# Nanobody substitutions against a glutaredoxin

The target is glutaredoxin from Gammaproteobacteria.

Target sequence: MARKIKIYSTASCPRCDKSKQLLTKWGISYHEVRVDQSQKGLKEMMKRTNNARSVPQIFLGDDHIGGLDELTEAHMDGDLDGIS

Starting nanobody, numbered sequentially along the chain: EVQLVESGGGVVQPGGSLRLSCAASGFTISNDYLYWYRQAAGIERELIASISNDGRTYYVDSVKGRFTISRDNSENTMYLQMNSLRAEDTGLYYCTAMEITIDENDRTFLLIYWGQGTLVTVSS

Modelled complex:
């Protein structure tokens, strides 16, 4: 299967919510990891991002896109083309 | 000044009980996710129990049925009731809080606080 989007998020996170809304609007599937509900998920995010302290954190496969701004830029640049 | 301070550790016999406390100062725990970790000598810290901001709990298999995590937001304190203690429960017990904050630009940050630990020794 093609690479998939993973978003690390929490409740009460406006930029997480907007990122998910945009992905849905663009027809792009994603897997959400709620780090406020999963210690394993939190450890995973911290390891993959060299201990980032903010959400959202968004990956395409193993590639770290970043947060909402970087997701939006990636979409505008065509980097998300062909992902479903 | 932000602190988490554990207390209630000590020496007990197998089958005994202890109640650990974790008192927070400099912040309120009411919206935080709270955790207990334990560290035996020469081993990495392991998560043993957690309690969400709305009171949902999790326990690793080795402590299920013996340990109970609870929170009292009005006292700004979390507890771990440990019953039927075993030698393998010996270790340094840490409390942790994860606070979620949102700044004026809607950016969401995770603040993680650690206590200094309280020692539990289970010996016959």
């Amino acid at each position: 299967m093609a690479r998939k989007i993973k978003i690390y998020s929490t409740a009460s996170c406006p930029r997480c919510d907007k990122s998910k809304q945009l992905l849905t609007k663009w027809g792009i599937s994603y897997h959400e990891v709620r780090v406020d509900q999963s210690q394993k998920g939190l450890k995973e995010m911290m390891k993959r991002t060299n201990n980032a302290r903010s959400v959202p954190q968004i990956f395409l496969g193993d590639d770290h896109i970043g947060g909402l701004d970087e997701l939006t830029e990636a979409h505008m640049d065509g980097d998300l083309d062909g992902i479903s | 000044e932000v602190q988490l301070v554990e207390s209630g550790g000590g020496v007990v016999q197998p089958g005994g009980s202890l109640r650990l406390s974790c008192a927070a100062s400099g912040f309120t725990i009411s919206n935080d996710y709270l955790y207990w970790y334990r560290q035996a000598a020469g081993i990495e810290r392991e998560l043993i129990a957690s309690i969400s901001n709305d009171g949902r709990t999790y326990y690793v298999d080795s402590v299920k049925g013996r340990f109970t995590i609870s929170r009292d937001n009005s006292e700004n304190t979390m507890y771990l009731q440990m019953n039927s203690l075993r030698a393998e429960d010996t270790g340094l017990y840490y409390c942790t809080a994860m606070e979620i904050t949102i700044d004026e630009n809607d950016r969401t940050f995770l603040l993680i606080y650690w206590g200094q630990g309280t020692l539990v020794t289970v010996s016959s």

All structures and outcomes here are computational predictions, and none has been confirmed by experiment.

## Round 1: Arg56Gly

Arg56Gly in CDR2 leaves the modelled interface about the same, so the starting sequence remains the working design. The arginine only grazes target Gln37, and glycine makes no steady contact, suggesting that there is little to lose here.

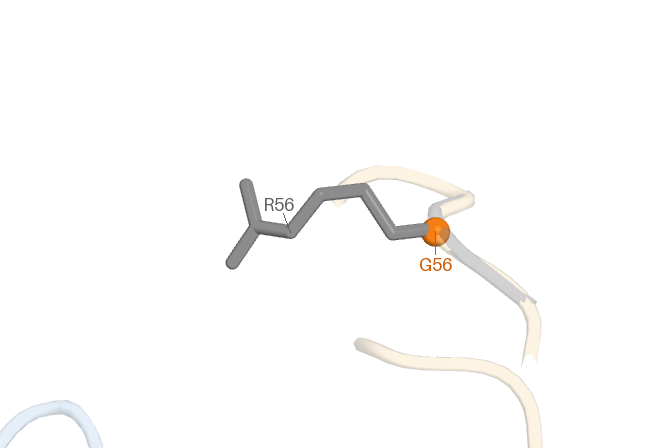
Arg56Gly, with no target residue near enough to draw; close-ups show old side chains in gray, new ones in orange and target residues in blue. In every panel, a dashed line is a polar contact in that particular model; the text goes by what most predictions agree on, which may be fewer bonds.

## Round 2: Tyr33Val

With Tyr33Val in CDR1, the modelled interface improves, and the substitution is kept. Both residues pack against target Asp36, so the contacts alone do not explain the gain. Compact valine may fit this spot more easily than an aromatic ring.

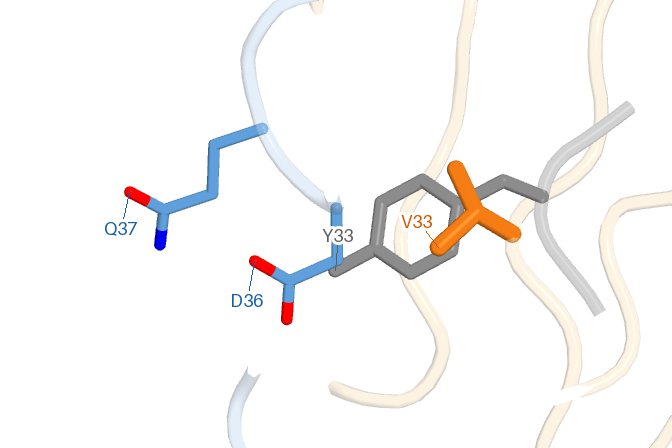
Tyr33Val beside target Asp36 and Gln37.

## Round 3: Arg107Leu, Thr108Trp and Phe109Tyr

The CDR3 substitutions Arg107Leu, Thr108Trp and Phe109Tyr are strongly disfavored by the calculation and are dropped. In the working design, Arg107 lies against target Arg15 and Phe109 against target Ser54. Thr108 touches target Cys13 and Val55 and shares a backbone hydrogen bond with the latter. The variant cannot be placed reliably. Bulky tryptophan may disrupt that close backbone pairing, but its effect is not isolated.

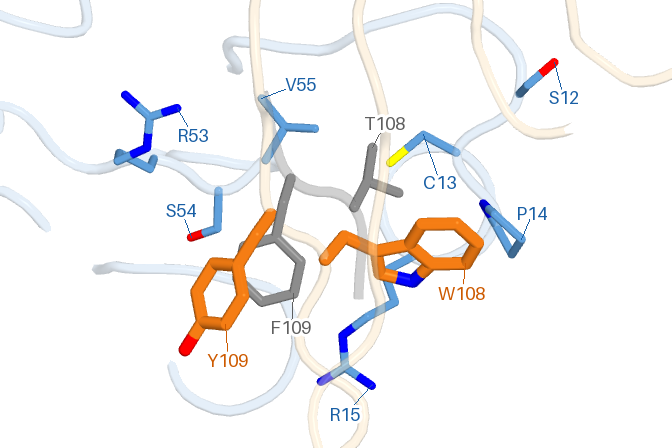
Thr108Trp and Phe109Tyr near target Cys13, Arg15, Ser54 and Val55.

## Round 4: Arg56Ser, Asp106Ser and Leu110Ile

Combining Arg56Ser in CDR2 with Asp106Ser and Leu110Ile in CDR3 leaves predicted binding essentially unchanged, and none is retained. Ser56 loses a marginal contact with target Gln37, while Ser106 trades packing on target Pro14 for a backbone hydrogen bond to Arg15. Ile110 keeps the backbone pairing with target Arg53 but packs against Thr10 instead of Arg53 and Val55. Another branched hydrophobic residue thus appears tolerable at 110.

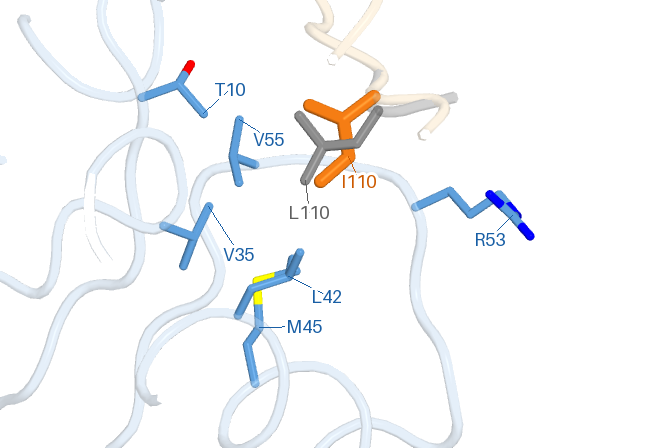
Leu110Ile among target Thr10, Leu42, Arg53 and Val55.

## Round 5: Met98Leu

The calculation is indifferent to Met98Leu in CDR3, so methionine stays. Leucine preserves the contact with target Leu42 and loses the one with Asp36, while binder Ile102 gains packing on target Ser12. These small shifts may offset each other.

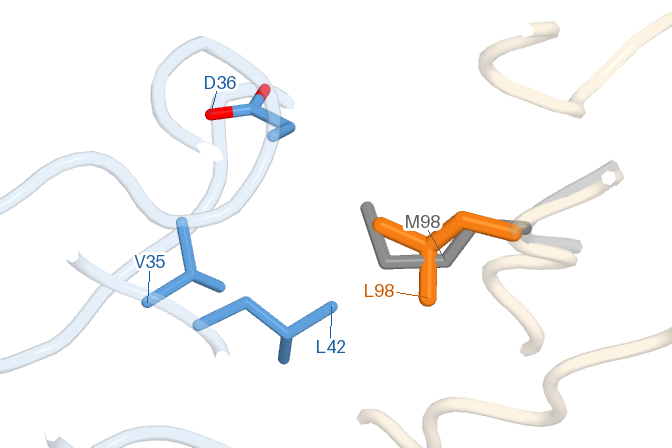
Met98Leu with target Val35, Asp36 and Leu42.

## Round 6: Ile102Thr, Arg107Asn and Phe109Tyr

The CDR3 variant carrying Ile102Thr, Arg107Asn and Phe109Tyr is predicted to bind more tightly and becomes the working design. Where Ile102 only brushes target Ser12 and Pro14, threonine hydrogen-bonds to the Ser12 backbone and packs against Pro14. Asn107 replaces a positive charge near the similarly charged target Arg15 with a hydrogen bond to it. Tyr109 retains the contact with target Ser54.

Elsewhere, binder Ile100 gains packing on target Asp36 as Met98 loses it, and binder Tyr37 loses packing on target Gln39. The new hydrogen bonds and relief of repulsion plausibly help, although this round cannot apportion the credit.

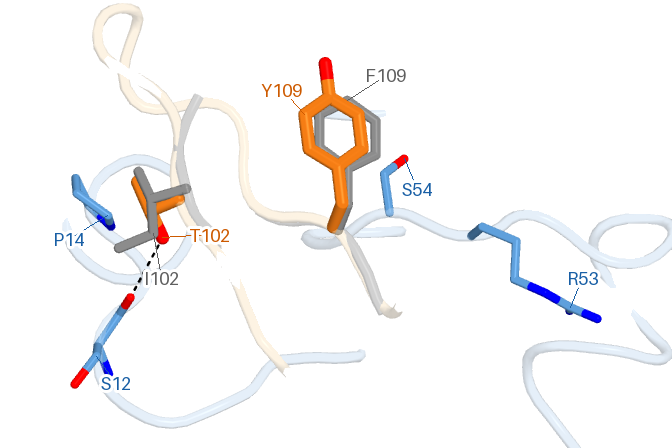
Ile102Thr and Phe109Tyr with target Ser12, Pro14, Arg53 and Ser54.

## Round 7: Ser30Arg

Ser30Arg in CDR1 makes no appreciable difference to the modelled interface and is not kept. Neither side chain holds a steady contact with the target.

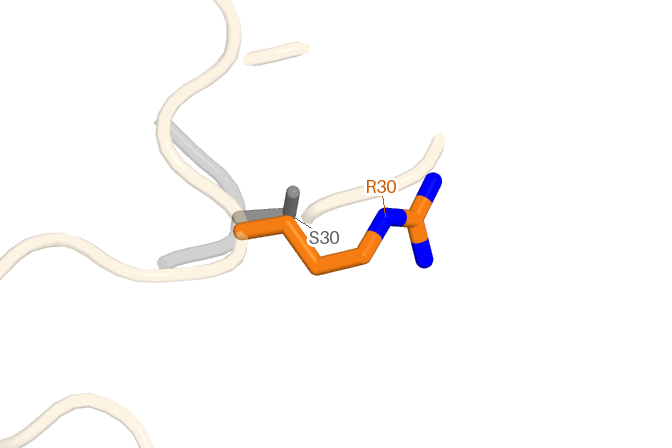
Ser30Arg, with no target residue close enough to show.

## Round 8: Asn105Glu, Asn107Glu and Ile112Trp

Predicted binding stays about level with Asn105Glu, Asn107Glu and Ile112Trp in CDR3, and the working design stands. Glu105 preserves a backbone hydrogen bond to target Arg15, and Glu107 forms a salt bridge to that arginine in place of a hydrogen bond. Trp112 rests on target Met46, which isoleucine only grazes. However, binder Asp106 loses its backbone hydrogen bond to Arg15. That loss, or the cost of crowding acidic residues together, may cancel the gains.

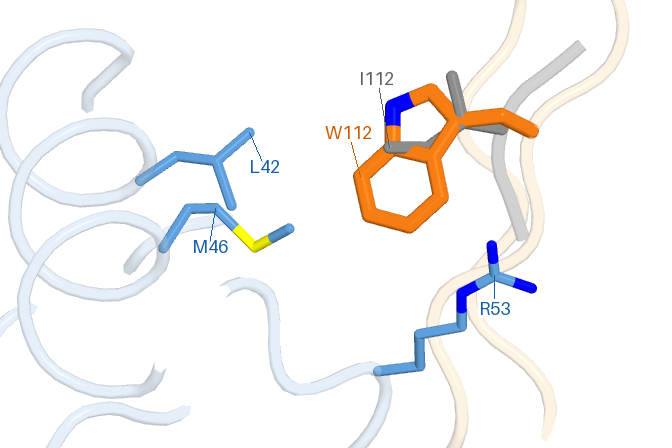
Ile112Trp near target Leu42, Met46 and Arg53.

## Round 9: Arg56Ser, Met98Trp and Leu110Gln

With Arg56Ser, Met98Trp and Leu110Gln, the modelled interface deteriorates sharply, and all are discarded. The original residues pack against target Gln37, Leu42 and Arg53, respectively, whereas the variant has no dependable pose. Since Arg56Ser is tolerated in round 4, added bulk at 98 or polarity at 110 is the likelier cause.

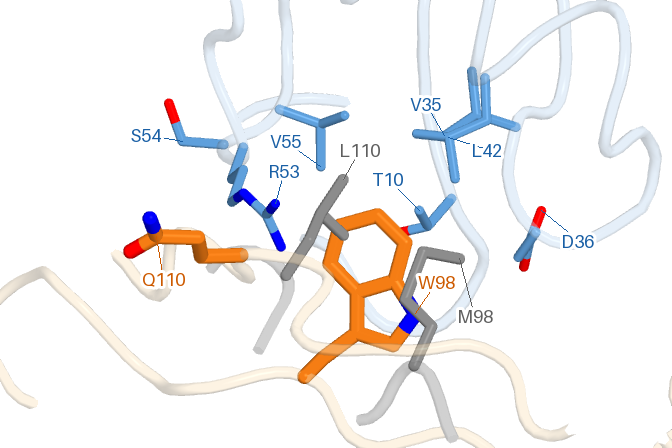
Leu110Gln and Met98Trp among target Asp36, Leu42, Arg53 and Val55.

## Round 10: Thr102Val

The Thr102Val variant is predicted to bind more weakly, so threonine stays. Valine has a similar shape and still packs against target Pro14, but it lacks the hydroxyl that bonds to the target Ser12 backbone. Binder Asp106 also loses its backbone hydrogen bond to target Arg15. The comparison suggests that the hydroxyl contributes to the gain in round 6.

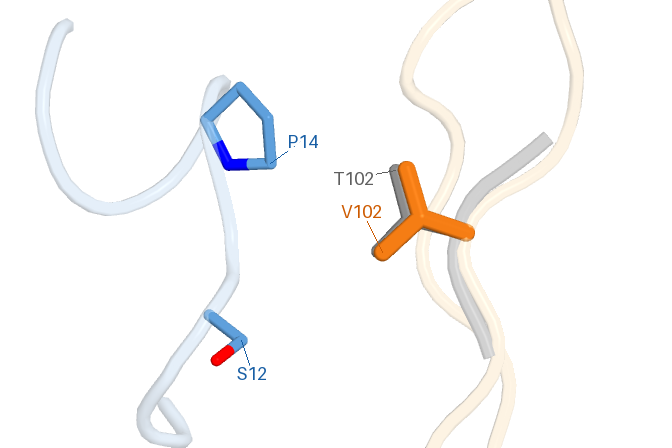
Thr102Val beside target Ser12 and Pro14.

## Round 11: Asn53His

Asn53His in the binder's CDR2 is neither favored nor disfavored by the calculation and is not adopted. Asparagine skims target Asp36, and histidine makes only glancing contact with target Ala11 and Asp36, consistent with a peripheral position.

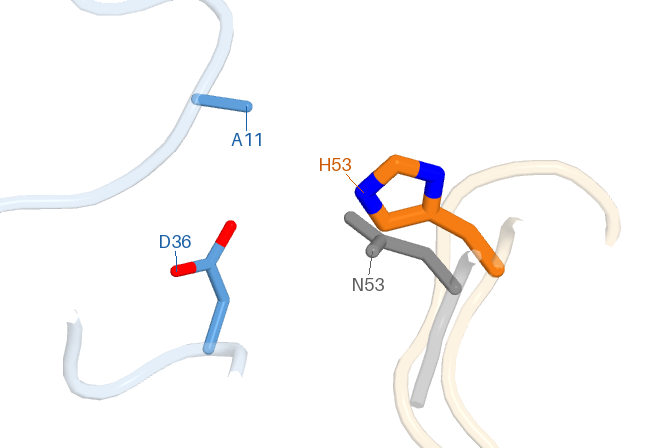
Asn53His near target Ala11 and Asp36.

## Round 12: Asn53Arg, Asn107Thr and Leu110Gly

Together, Asn53Arg, Asn107Thr and Leu110Gly give much weaker predicted binding and are rejected. No trustworthy pose emerges to show what becomes of the old contacts with target Asp36, Arg15 and Arg53. Glycine removes the packing side chain at 110 and may loosen the backbone paired with target Arg53, though the other substitutions could also contribute.

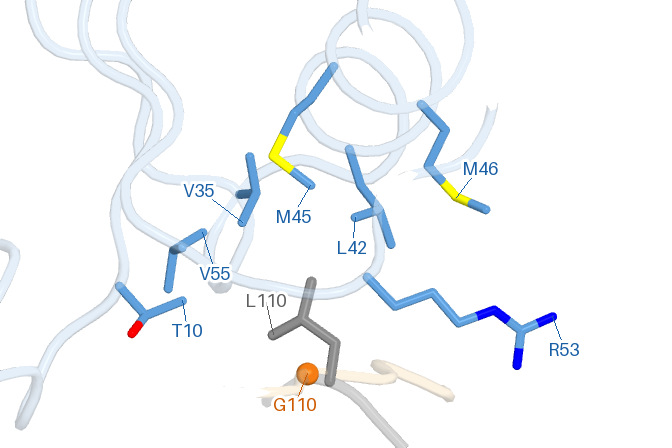
Leu110Gly among target Val35, Leu42, Met45, Arg53 and Val55.

## Round 13: Asn53Asp

Asn53Asp makes the modelled interface deteriorate, and asparagine is retained. The faint contact with target Asp36 disappears, although binder Met98 regains packing on that residue. Repulsion between the two aspartates is a reasonable inference, given that the largely uncharged histidine is tolerated.

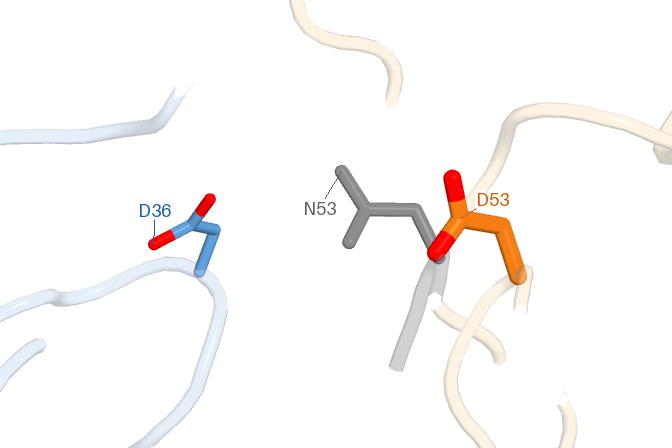
Asn53Asp with target Asp36.

## Round 14: Val33Lys

Val33Lys is heavily disfavored by the calculation, so valine stays. Lysine scarcely touches target Asp36, against which valine packs, and renewed contact between binder Met98 and Asp36 does not compensate. No salt bridge appears despite the opposite charges. Together with round 2, this suggests that position 33 suits a compact nonpolar side chain.

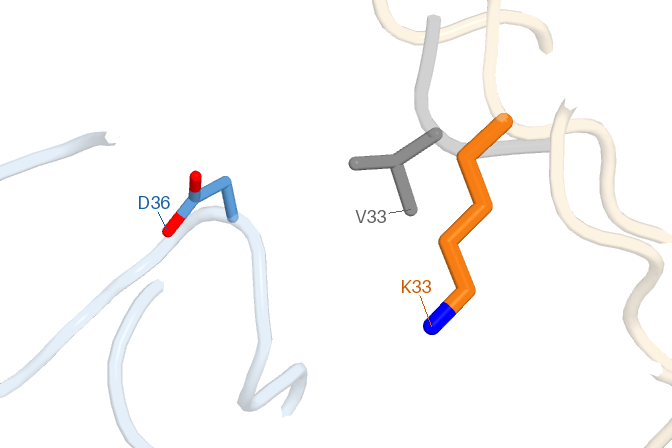
Val33Lys with target Asp36.

## Round 15: Met98Leu, Thr101Val and Leu111Phe

The CDR3 combination of Met98Leu, Thr101Val and Leu111Phe improves the modelled interface and is carried forward. Leu98 packs against target Leu42 as methionine does, and positions 101 and 111 have no steady target contact before or after. Binder Tyr37 regains packing on target Gln39. Met98Leu alone is neutral in round 5, so the others may help by shaping the loop, but the contacts do not establish a cause.

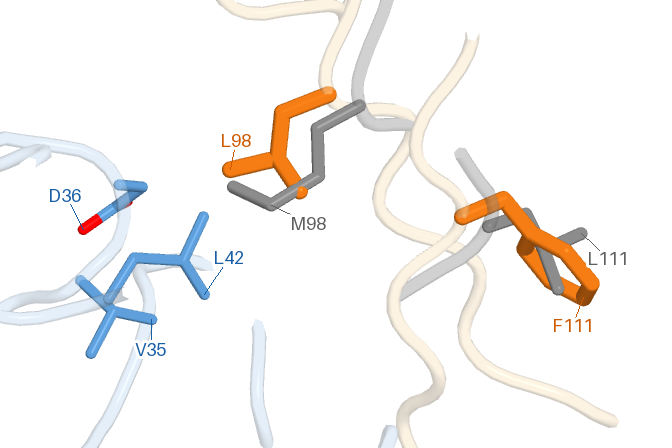
Met98Leu and Leu111Phe with target Val35, Asp36 and Leu42.

## Round 16: Leu110Gln

With Leu110Gln alone, the nanobody is predicted to bind far more weakly, and leucine is kept. Leucine packs against target Arg53 and pairs with its backbone, near the hydrophobic target residues Leu42, Met45 and Val55. The variant cannot be positioned with confidence, plausibly because burying a polar amide there is costly. This substitution could account for round 9, leaving the effect of Met98Trp unknown.

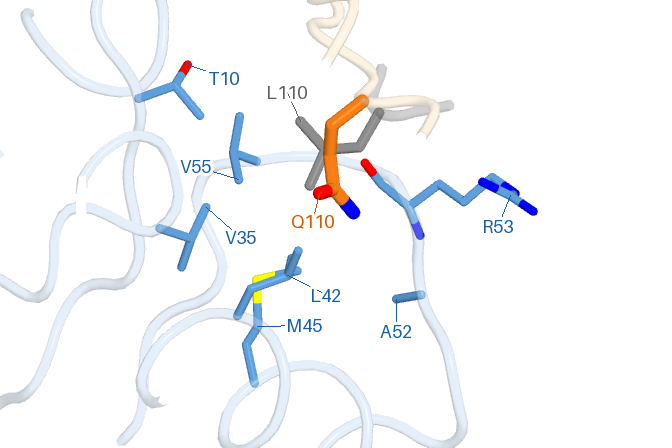
Leu110Gln among target Leu42, Met45, Arg53 and Val55.

## Round 17: Asp32Ala

Asp32Ala in CDR1 is favored by the calculation and joins the working design. Neither residue contacts the target steadily, though binder Leu110 gains packing on target Val55. The benefit appears indirect, perhaps arising from altered loop shape or less negative charge in the loop facing target Asp36.

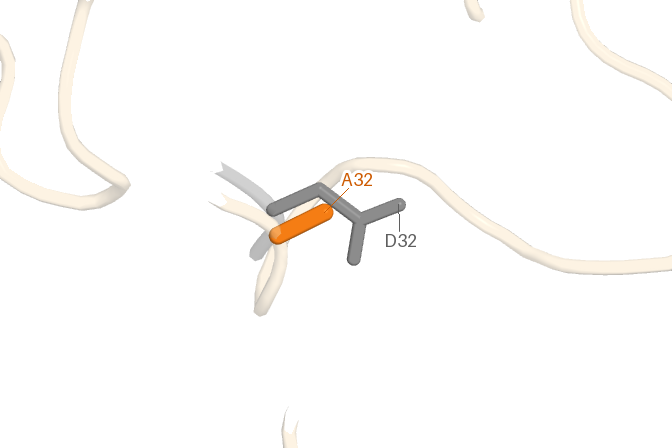
Asp32Ala, with no target residue within drawing range.

## The resulting design

The best design is the one from round 17, carrying Asp32Ala, Tyr33Val, Met98Leu, Thr101Val, Ile102Thr, Arg107Asn, Phe109Tyr and Leu111Phe. Its interface is modelled with confidence, and it is predicted to bind far more tightly than the starting nanobody.

Final sequence: EVQLVESGGGVVQPGGSLRLSCAASGFTISNAVLYWYRQAAGIERELIASISNDGRTYYVDSVKGRFTISRDNSENTMYLQMNSLRAEDTGLYYCTALEIVTDENDNTYLFIYWGQGTLVTVSS

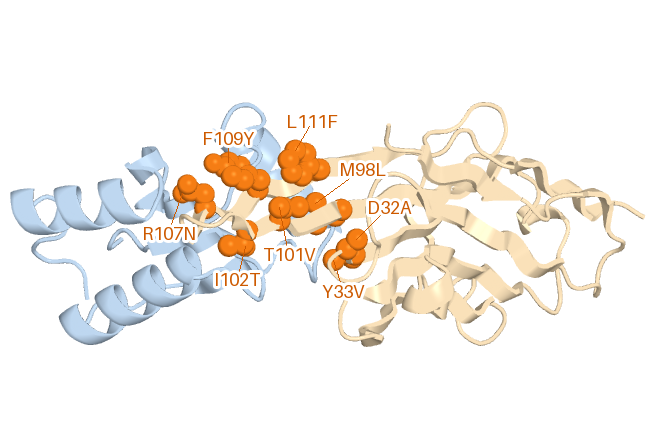
The final complex, with the target in pale blue, the binder in pale orange and substituted side chains as orange spheres.

## What the predictions favor

The predictions favor an interface carried mainly by CDR3, where Thr108 and Leu110 pair with the backbones of target Val55 and Arg53. Position 110 suits a branched hydrophobic side chain, and 102 suits a hydroxyl that reaches the target Ser12 backbone. Binder residues 105 to 107 engage target Arg15, with asparagine or glutamate at 107 offering a compatible partner. Leu98, Ile100, Tyr109 and Ile112 add packing against target Leu42, Thr10, Ser54 and Met46, respectively.

Outside CDR3, the calculations prefer compact valine at 33, against target Asp36, and alanine over aspartate at 32. Framework Tyr35, Tyr37 and Leu47 hold target Gln39, although no substitution tests them.

The predictions argue against glutamine at binder position 110, lysine at 33, aspartate at 53 and loss of the hydroxyl at 102. Tryptophan at 108 and glycine at 110 are also suspect, but that evidence comes only from combined substitutions.